# Designing a nanobody against a Paenibacillus phosphotransferase

The target is a phosphotransferase from Paenibacillus, possibly just one domain of it. The site is a mostly helical surface with neighbouring loops.

Target sequence: MNIQNLPIEIKEHIGKVQKITFPKQGHTSTVAILDTCDQKYIIKKTENDLYNEWLSDEYQVLQYLYHTGLPVPKVYSFHREDTSRWLLMDYIDGISLREFLSKMPDLQSKEKAIFNFR

Starting nanobody: EVQLQESGGGLVQAGGSLRLSCAASGSISSINPMGWYRQAPGKQREVVAVITSSGSTSYVDSVKGRFTISRDNAKNTVYLQMNSLKPEDTAVYYCNVFNIGPTPTSEWGKGTLVTVSS

In silico complex, binder last:
């Protein structure tokens, strides 16, 4: 994953990417932080059938929680290619969405974890 | 338009079990995560469990290992199997569907009361 191979749909949504940063990676997806002049984004890419399905499930859960009023990161795009899937969302510093969802014992506690975790 | 019908609530002793059902009818998109929320007296509504169209699940920590969300896509019905019930689980349980599509929609059930006595 690099700036040149981002899907056109994503580039049109976020504008010019000034910097791309790769945090410590997991096994199931490639994750990058996209710096633009307006804000930071997280982008995820998966490249096989199983992990593509898991990324679709993550998208559905995030959309569900956001739409039903929980303060979760907003999802901006879920893009499909032949062998890969892409998820564009709000920047979330230092905590994965999967870890956030698995630790929803109290809404206010999760808000503090998201916003105060650095 | 989507209509939701919940059933299965009632009074149960601590340690007991209940199974909630929620049937969705009407115009339902191909990507439609569903879930259960609950609201105890004097408390804010909280998410309990979410299930994606593919059957992937996410739970709040307080119910993990005790509650199981499932769905029957042929019947457009979501279930919540609640085992090892505690007095803290006493609440009105609401199902929700979120239709992801060109015109996103969300619907809530009227709720079903679950009372767990000690």
């Amino acid at each position: 994953m690099n700036i040149q191979n981002l899907p056109i749909e994503i580039k049109e949504h976020i504008g010019k990417v000034q910097k791309i940063t790769f945090p410590k990676q997991g096994h199931t997806s490639t994750v990058a932080i996209l710096d633009t002049c307006d804000q930071k984004y997280i982008i995820k890419k998966t490249e096989n059938d199983l992990y593509n399905e898991w990324l679709s499930d993550e998208y559905q859960v995030l959309q569900y929680l956001y739409h039903t009023g929980l303060p979760v990161p907003k999802v901006y795009s879920f893009h499909r290619e032949d062998t890969s899937r892409w998820l564009l969302m709000d920047y979330i510093d230092g905590i994965s969405l999967r870890e956030f969802l698995s630790k929803m014992p109290d809404l206010q506690s999760k808000e503090k974890a998201i916003f105060n975790f650095r | 338009e989507v209509q939701l019908q919940e059933s299965g609530g009632g009074l149960v002793q601590a340690g007991g079990s209940l199974r909630l059902s929620c049937a969705a009818s009407g115009s339902i998109s191909s990507i439609n995560p569903m879930g259960w929320y609950r609201q105890a007296p004097g408390k804010q509504r909280e998410v309990v469990a979410v299930i994606t169209s593919s059957g992937s699940t996410s739970y709040v920590d307080s119910v993990k290992g005790r509650f199981t969300i499932s769905r029957d896509n042929a019947k457009n019905t979501v279930y919540l199997q609640m085992n090892s019930l505690k007095p803290e689980d006493t609440a009105v349980y609401y199902c929700n569907v979120f239709n992801i599509g060109p015109t996103p929609t969300s619907e809530w059930g009227k709720g079903t009361l679950v009372t767990v006595s000690s």

Both chains are numbered sequentially, without an antibody numbering scheme. All structures and outcomes are computed from the predicted interface, not measured. Each round mutates the incumbent, the best nanobody so far.

## Round 1

Problem: What does p.Phe98Ser in CDR3 do?

Solution: It is predicted to be deleterious, and the starting design stays. A large hydrophobic ring becomes a small polar group, but neither design docks reliably, so contacts cannot explain the result.

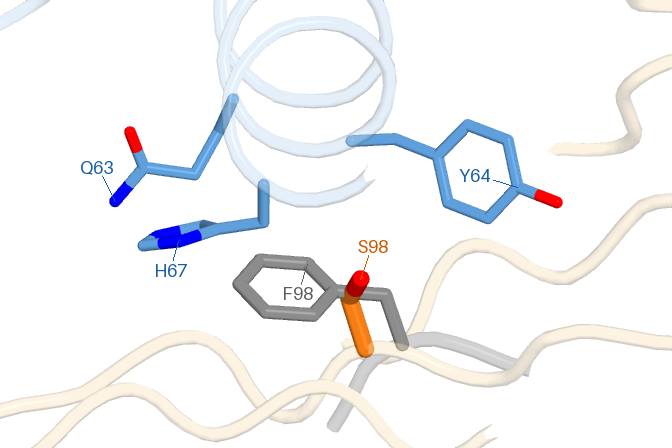
The p.Phe98Ser mutation near target Gln63, Tyr64 and His67, with the old side chain gray, the new one orange and target residues blue. Dashes in these pictures mark polar contacts in a single prediction; the description keeps to bonds found in a majority of the models.

## Round 2

Problem: How do p.Ile31Leu in CDR1 and p.Ile100Met in CDR3 fare together?

Solution: The modelled interface improves, giving a new incumbent with a well-defined pose. Binder Leu31 and Met100 both rest against target Tyr59 and Gln60, and Met100 also reaches Gln63. Side chains without isoleucine's branch near the backbone may fit better here, though neither mutation can be credited alone.

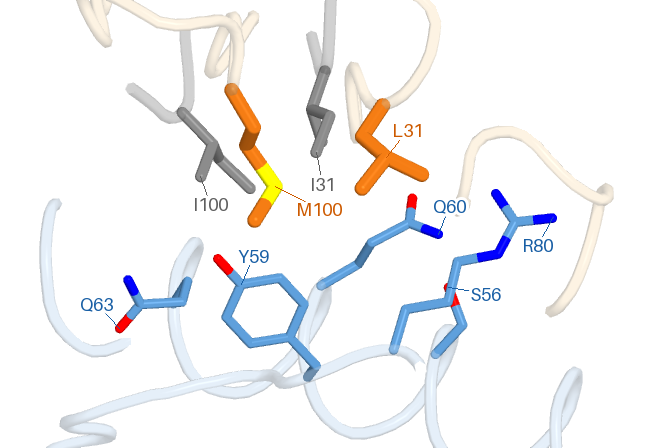
The p.Ile31Leu and p.Ile100Met mutations beside target Tyr59, Gln60 and Gln63.

## Round 3

Problem: What follows from p.Ser56Asp in CDR2 with p.Phe98Tyr in CDR3?

Solution: The modelled interface deteriorates, and the incumbent stands. Binder Ser56 hydrogen-bonds to target Asp57, while Phe98 lies against target Gln63, Tyr64 and His67; the variant has no dependable pose. Aspartate may repel Asp57, or tyrosine's hydroxyl may fit poorly.

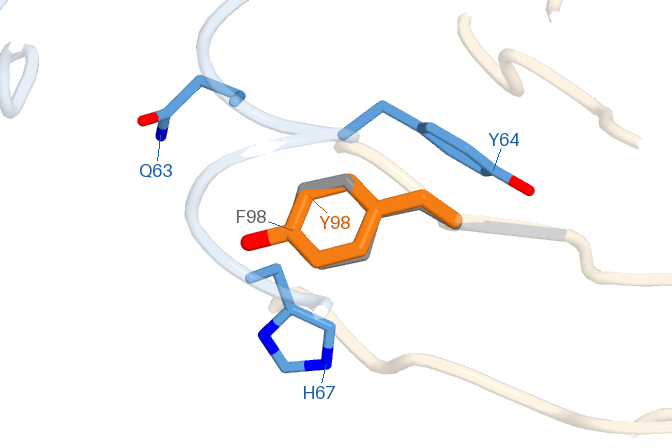
The p.Phe98Tyr mutation, overlaid on the earlier pose, with target Gln63, Tyr64 and His67.

## Round 4

Problem: What happens with p.Thr52Asn in CDR2 and p.Phe98Arg in CDR3?

Solution: The pair is predicted to be strongly deleterious and is dropped. Binder Thr52 hydrogen-bonds to target Asp57 and sits against Asp57 and Gln60; the variant's placement is uncertain. Asparagine may miss that geometry, and arginine brings charge to a spot where a nonpolar ring packs.

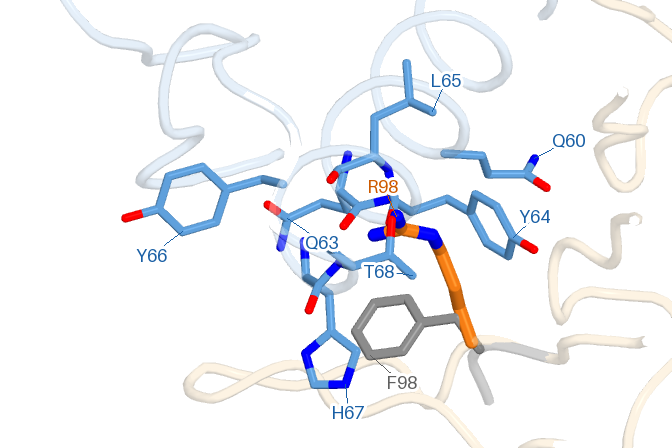
The p.Phe98Arg mutation, overlaid on the earlier pose, with target Gln63, Tyr64 and His67.

## Round 5

Problem: How does CDR2 respond to p.Thr52Ala with p.Tyr59Val?

Solution: The modelled interface deteriorates sharply, so the incumbent remains. The variant lacks a clear pose. Alanine cannot supply Thr52's hydrogen bond to target Asp57, making it the likelier cause, since binder Tyr59 has no consistent target contact to lose.

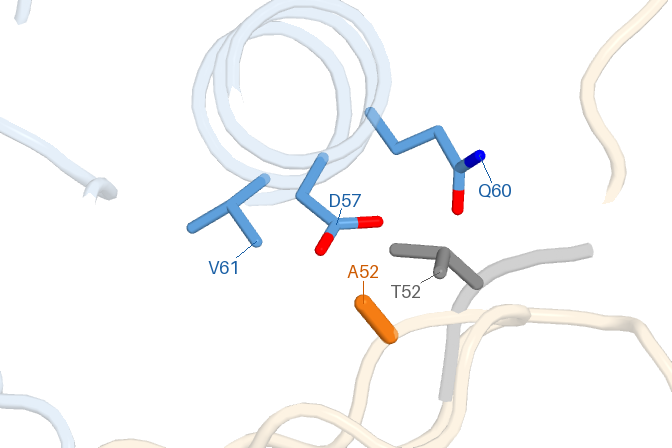
The p.Thr52Ala mutation near target Asp57, Gln60 and Val61.

## Round 6

Problem: What is the effect of p.Leu31Met in CDR1?

Solution: It is predicted to be neutral, and Leu31 stays. Methionine keeps leucine's contacts with target Tyr59 and Gln60 and adds Phe78, without evident gain. Either hydrophobic side chain seems adequate.

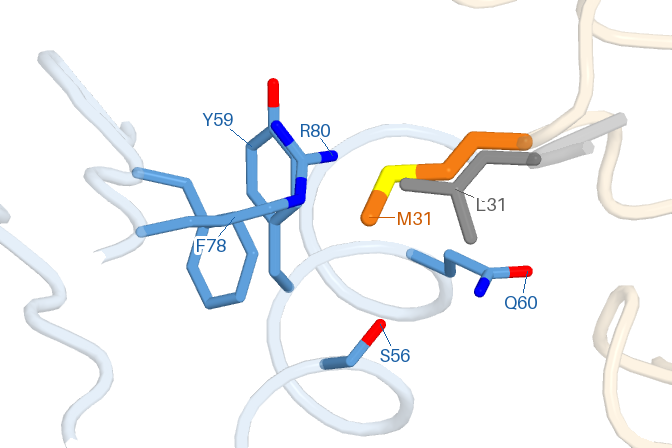
The p.Leu31Met mutation beside target Tyr59, Gln60 and Phe78.

## Round 7

Problem: What comes of p.Ser54Gln with p.Ser56Asp in CDR2?

Solution: This combination is predicted to be strongly deleterious and is discarded. Both binder serines hydrogen-bond to target Asp57, and Ser54 also touches Glu53; without them, no reliable pose emerges. Glutamine may be too long, and aspartate probably suits this acidic patch poorly.

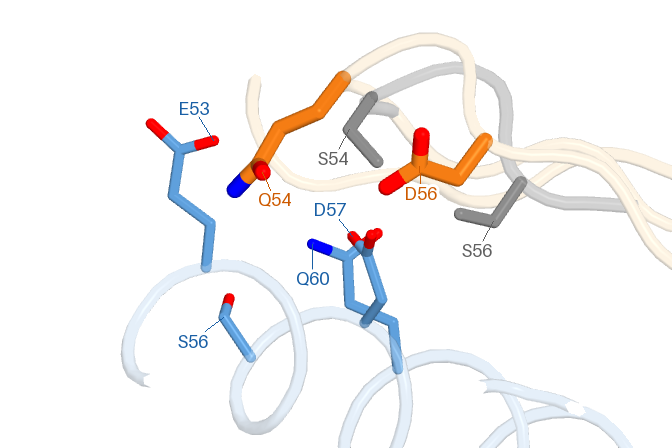
The p.Ser54Gln and p.Ser56Asp mutations near target Glu53 and Asp57.

## Round 8

Problem: What does p.Thr52His in CDR2 do?

Solution: The modelled interface deteriorates greatly, and Thr52 is retained. Its contacts with target Asp57 and Gln60 give way to uncertain docking. Considered alongside the asparagine and alanine variants, this unpaired mutation suggests that the position needs both threonine's compact shape and its hydroxyl.

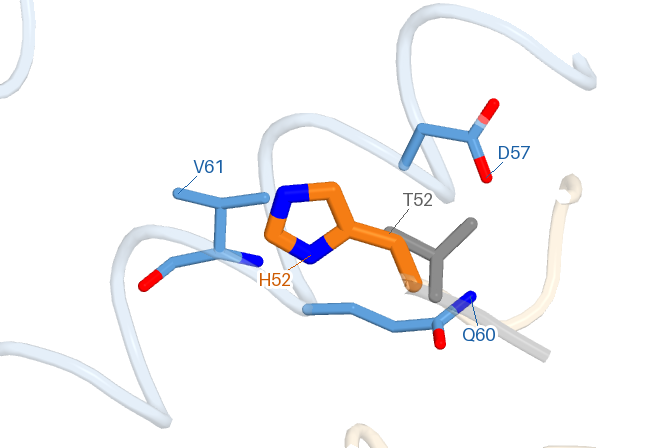
The p.Thr52His mutation, overlaid on the earlier pose, with target Asp57, Gln60 and Val61.

## Round 9

Problem: How does p.Ser53Gly in CDR2 fare?

Solution: It is predicted to be highly deleterious, leaving the incumbent in place. Binder Ser53 hydrogen-bonds to target Gln60 through both backbone and side chain, whereas the variant has no settled pose. Glycine removes the hydroxyl and may also loosen the loop.

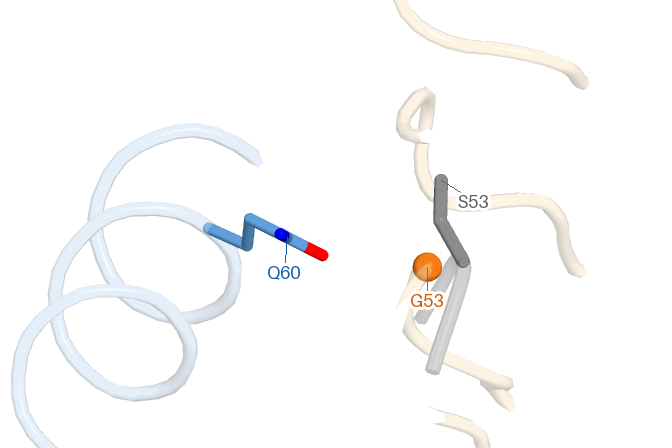
The p.Ser53Gly mutation beside target Gln60.

## Round 10

Problem: What follows from p.Tyr59Phe in CDR2?

Solution: The modelled interface is essentially unchanged, and the incumbent keeps its tyrosine. That residue makes no persistent target contact, and phenylalanine only grazes target Asp106 and Gln108. The hydroxyl appears dispensable in this pose.

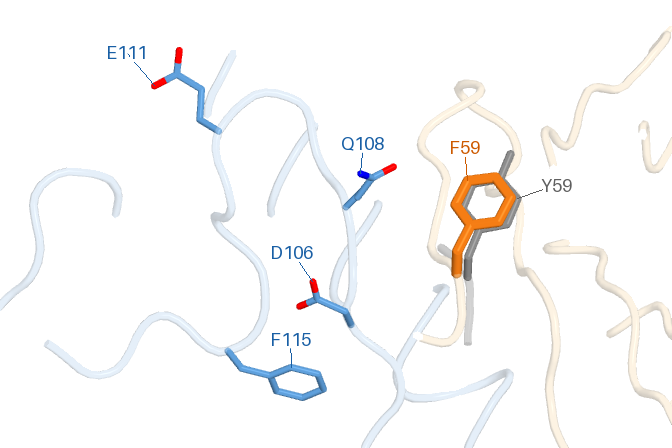
The p.Tyr59Phe mutation near target Asp106 and Gln108.

## Round 11

Problem: What happens with p.Ser56Phe in CDR2 and p.Thr103Asp in CDR3?

Solution: The pair is predicted to be beneficial, and both mutations are carried forward. Binder position 56 trades its hydrogen bond to target Asp57 for packing against Asp57, Val61 and Arg118. Position 103 has no lasting target contact before or after. The ring's broader coverage probably explains the gain, though its effect is not isolated.

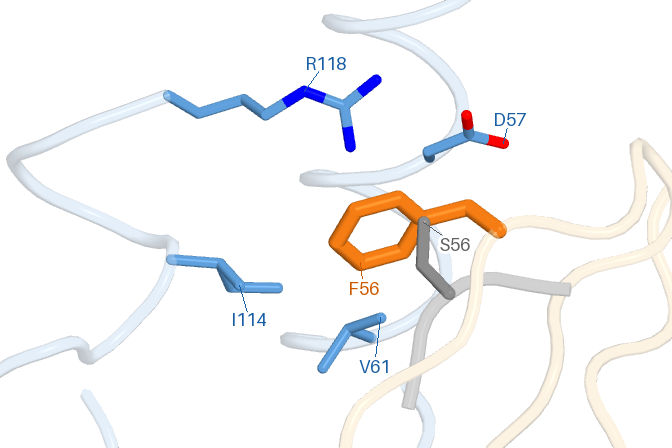
The p.Ser56Phe mutation beside target Asp57, Val61 and Arg118.

## Round 12

Problem: What comes of p.Ser53Leu in CDR2 with p.Ser106Ala in CDR3?

Solution: The modelled interface deteriorates severely, and both serines stay. The variant cannot be placed with confidence. Binder Ser106 only brushes target His67 and Thr68, so suspicion falls on position 53: leucine, like glycine, lacks the hydroxyl that bonds to target Gln60.

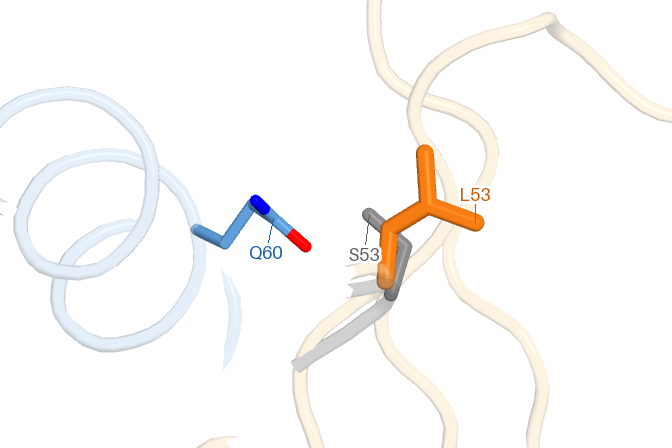
The p.Ser53Leu mutation beside target Gln60.

## Round 13

Problem: What is the effect of p.Met34Tyr in CDR1?

Solution: The mutation is predicted to be neutral and is not adopted. The pose shifts, but methionine and tyrosine alike only skim target Tyr64, suggesting that this side chain contributes little directly.

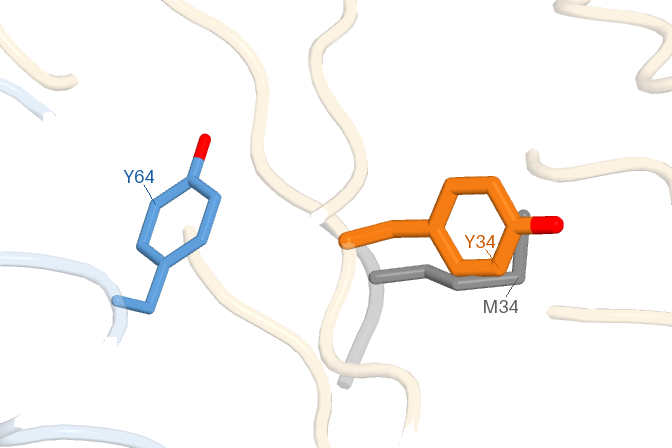
The p.Met34Tyr mutation near target Tyr64.

## Round 14

Problem: How does p.Ser58Leu in CDR2 fare?

Solution: The modelled interface improves, and Leu58 joins the incumbent. Serine makes no regular target contact, while leucine lightly touches target Val61 and Leu65. Extra hydrophobic coverage may help, although such faint contacts are only a partial explanation.

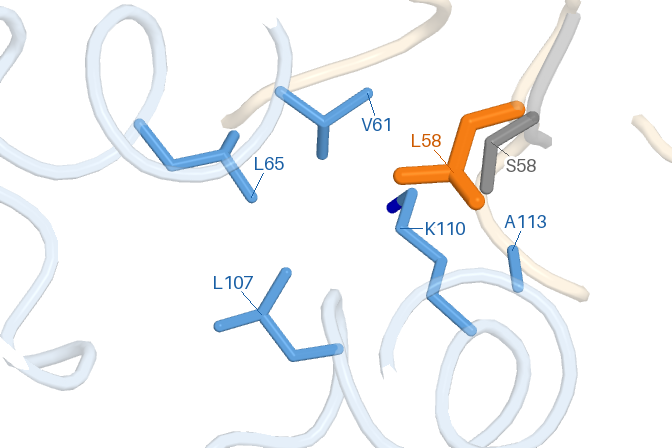
The p.Ser58Leu mutation near target Val61, Leu65 and Leu107.

## Round 15

Problem: What does p.Phe98Leu in CDR3 do?

Solution: It is predicted to be beneficial and is kept. Leucine meets the same target residues as phenylalanine, Gln63, Tyr64 and His67, so the contacts alone do not explain the gain. Considering the serine, tyrosine and arginine variants too, a medium-sized nonpolar side chain may fit best.

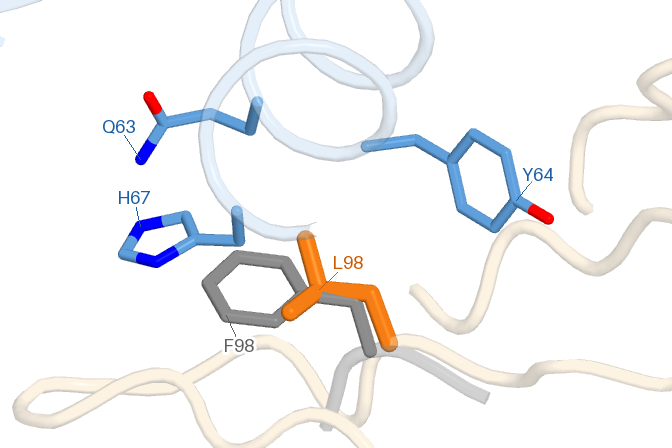
The p.Phe98Leu mutation beside target Gln63, Tyr64 and His67.

## Round 16

Problem: How does CDR1 respond to p.Pro33His with p.Met34Phe?

Solution: The modelled interface deteriorates markedly, and the incumbent holds. Binder His33 keeps proline's contacts with target Gln60 and Tyr64, and position 34 still only grazes Tyr64. However, the pose shifts: binder Thr52 loses its hydrogen bond and packing with target Asp57, and Ser53 loses its backbone bond to Gln60. Since tyrosine is tolerated at 34, the bulkier histidine is the likelier, though unproven, cause.

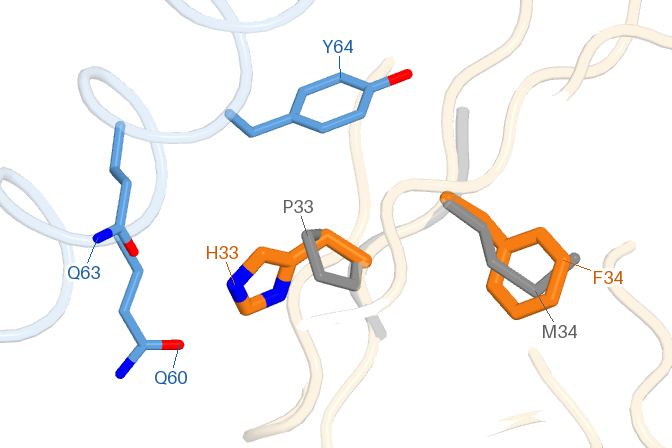
The p.Pro33His and p.Met34Phe mutations, with the old binder overlaid on the new pose, near target Gln60, Gln63 and Tyr64.

## The resulting design

The best design comes from round 15 and carries p.Ile31Leu, p.Ser56Phe, p.Ser58Leu, p.Phe98Leu, p.Ile100Met and p.Thr103Asp. Its modelled interface improves greatly on the start and is confidently predicted.

Final nanobody: EVQLQESGGGLVQAGGSLRLSCAASGSISSLNPMGWYRQAPGKQREVVAVITSSGFTLYVDSVKGRFTISRDNAKNTVYLQMNSLKPEDTAVYYCNVLNMGPDPTSEWGKGTLVTVSS

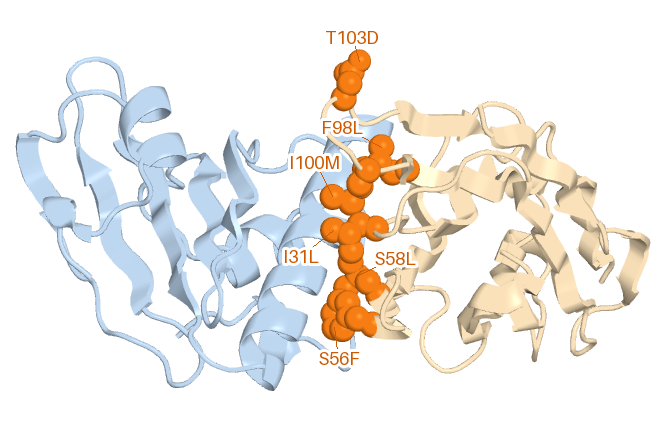
The whole final complex, with the target pale blue, the binder pale orange and side chains that differ from the start as orange spheres.

## What this target wants

The predictions favor small hydroxyl side chains at binder positions 52 to 54. Thr52 and Ser54 hydrogen-bond to target Asp57, and Ser53 to Gln60.

Around these, they favor nonpolar packing. Binder Leu31 and Met100 cover target Tyr59, Pro33 meets Gln60 and Tyr64, and Leu98 lies against Gln63, Tyr64 and His67. In the final model, binder Phe56 reaches target Asp57, Val61 and Ile114, and Leu58 rests on Leu107 and Ser109.

Other modelled contacts are not directly tested. Binder Asn96 and the Gly35 backbone hydrogen-bond to target Tyr64, framework Tyr37 to Thr68, and Asp61 and the Tyr59 backbone to Gln108.

The predictions disfavor replacing binder Thr52 or Ser53, or putting serine at 98. Evidence from paired mutations also cautions against histidine at 33, glutamine at 54, aspartate at 56, and tyrosine or arginine at 98.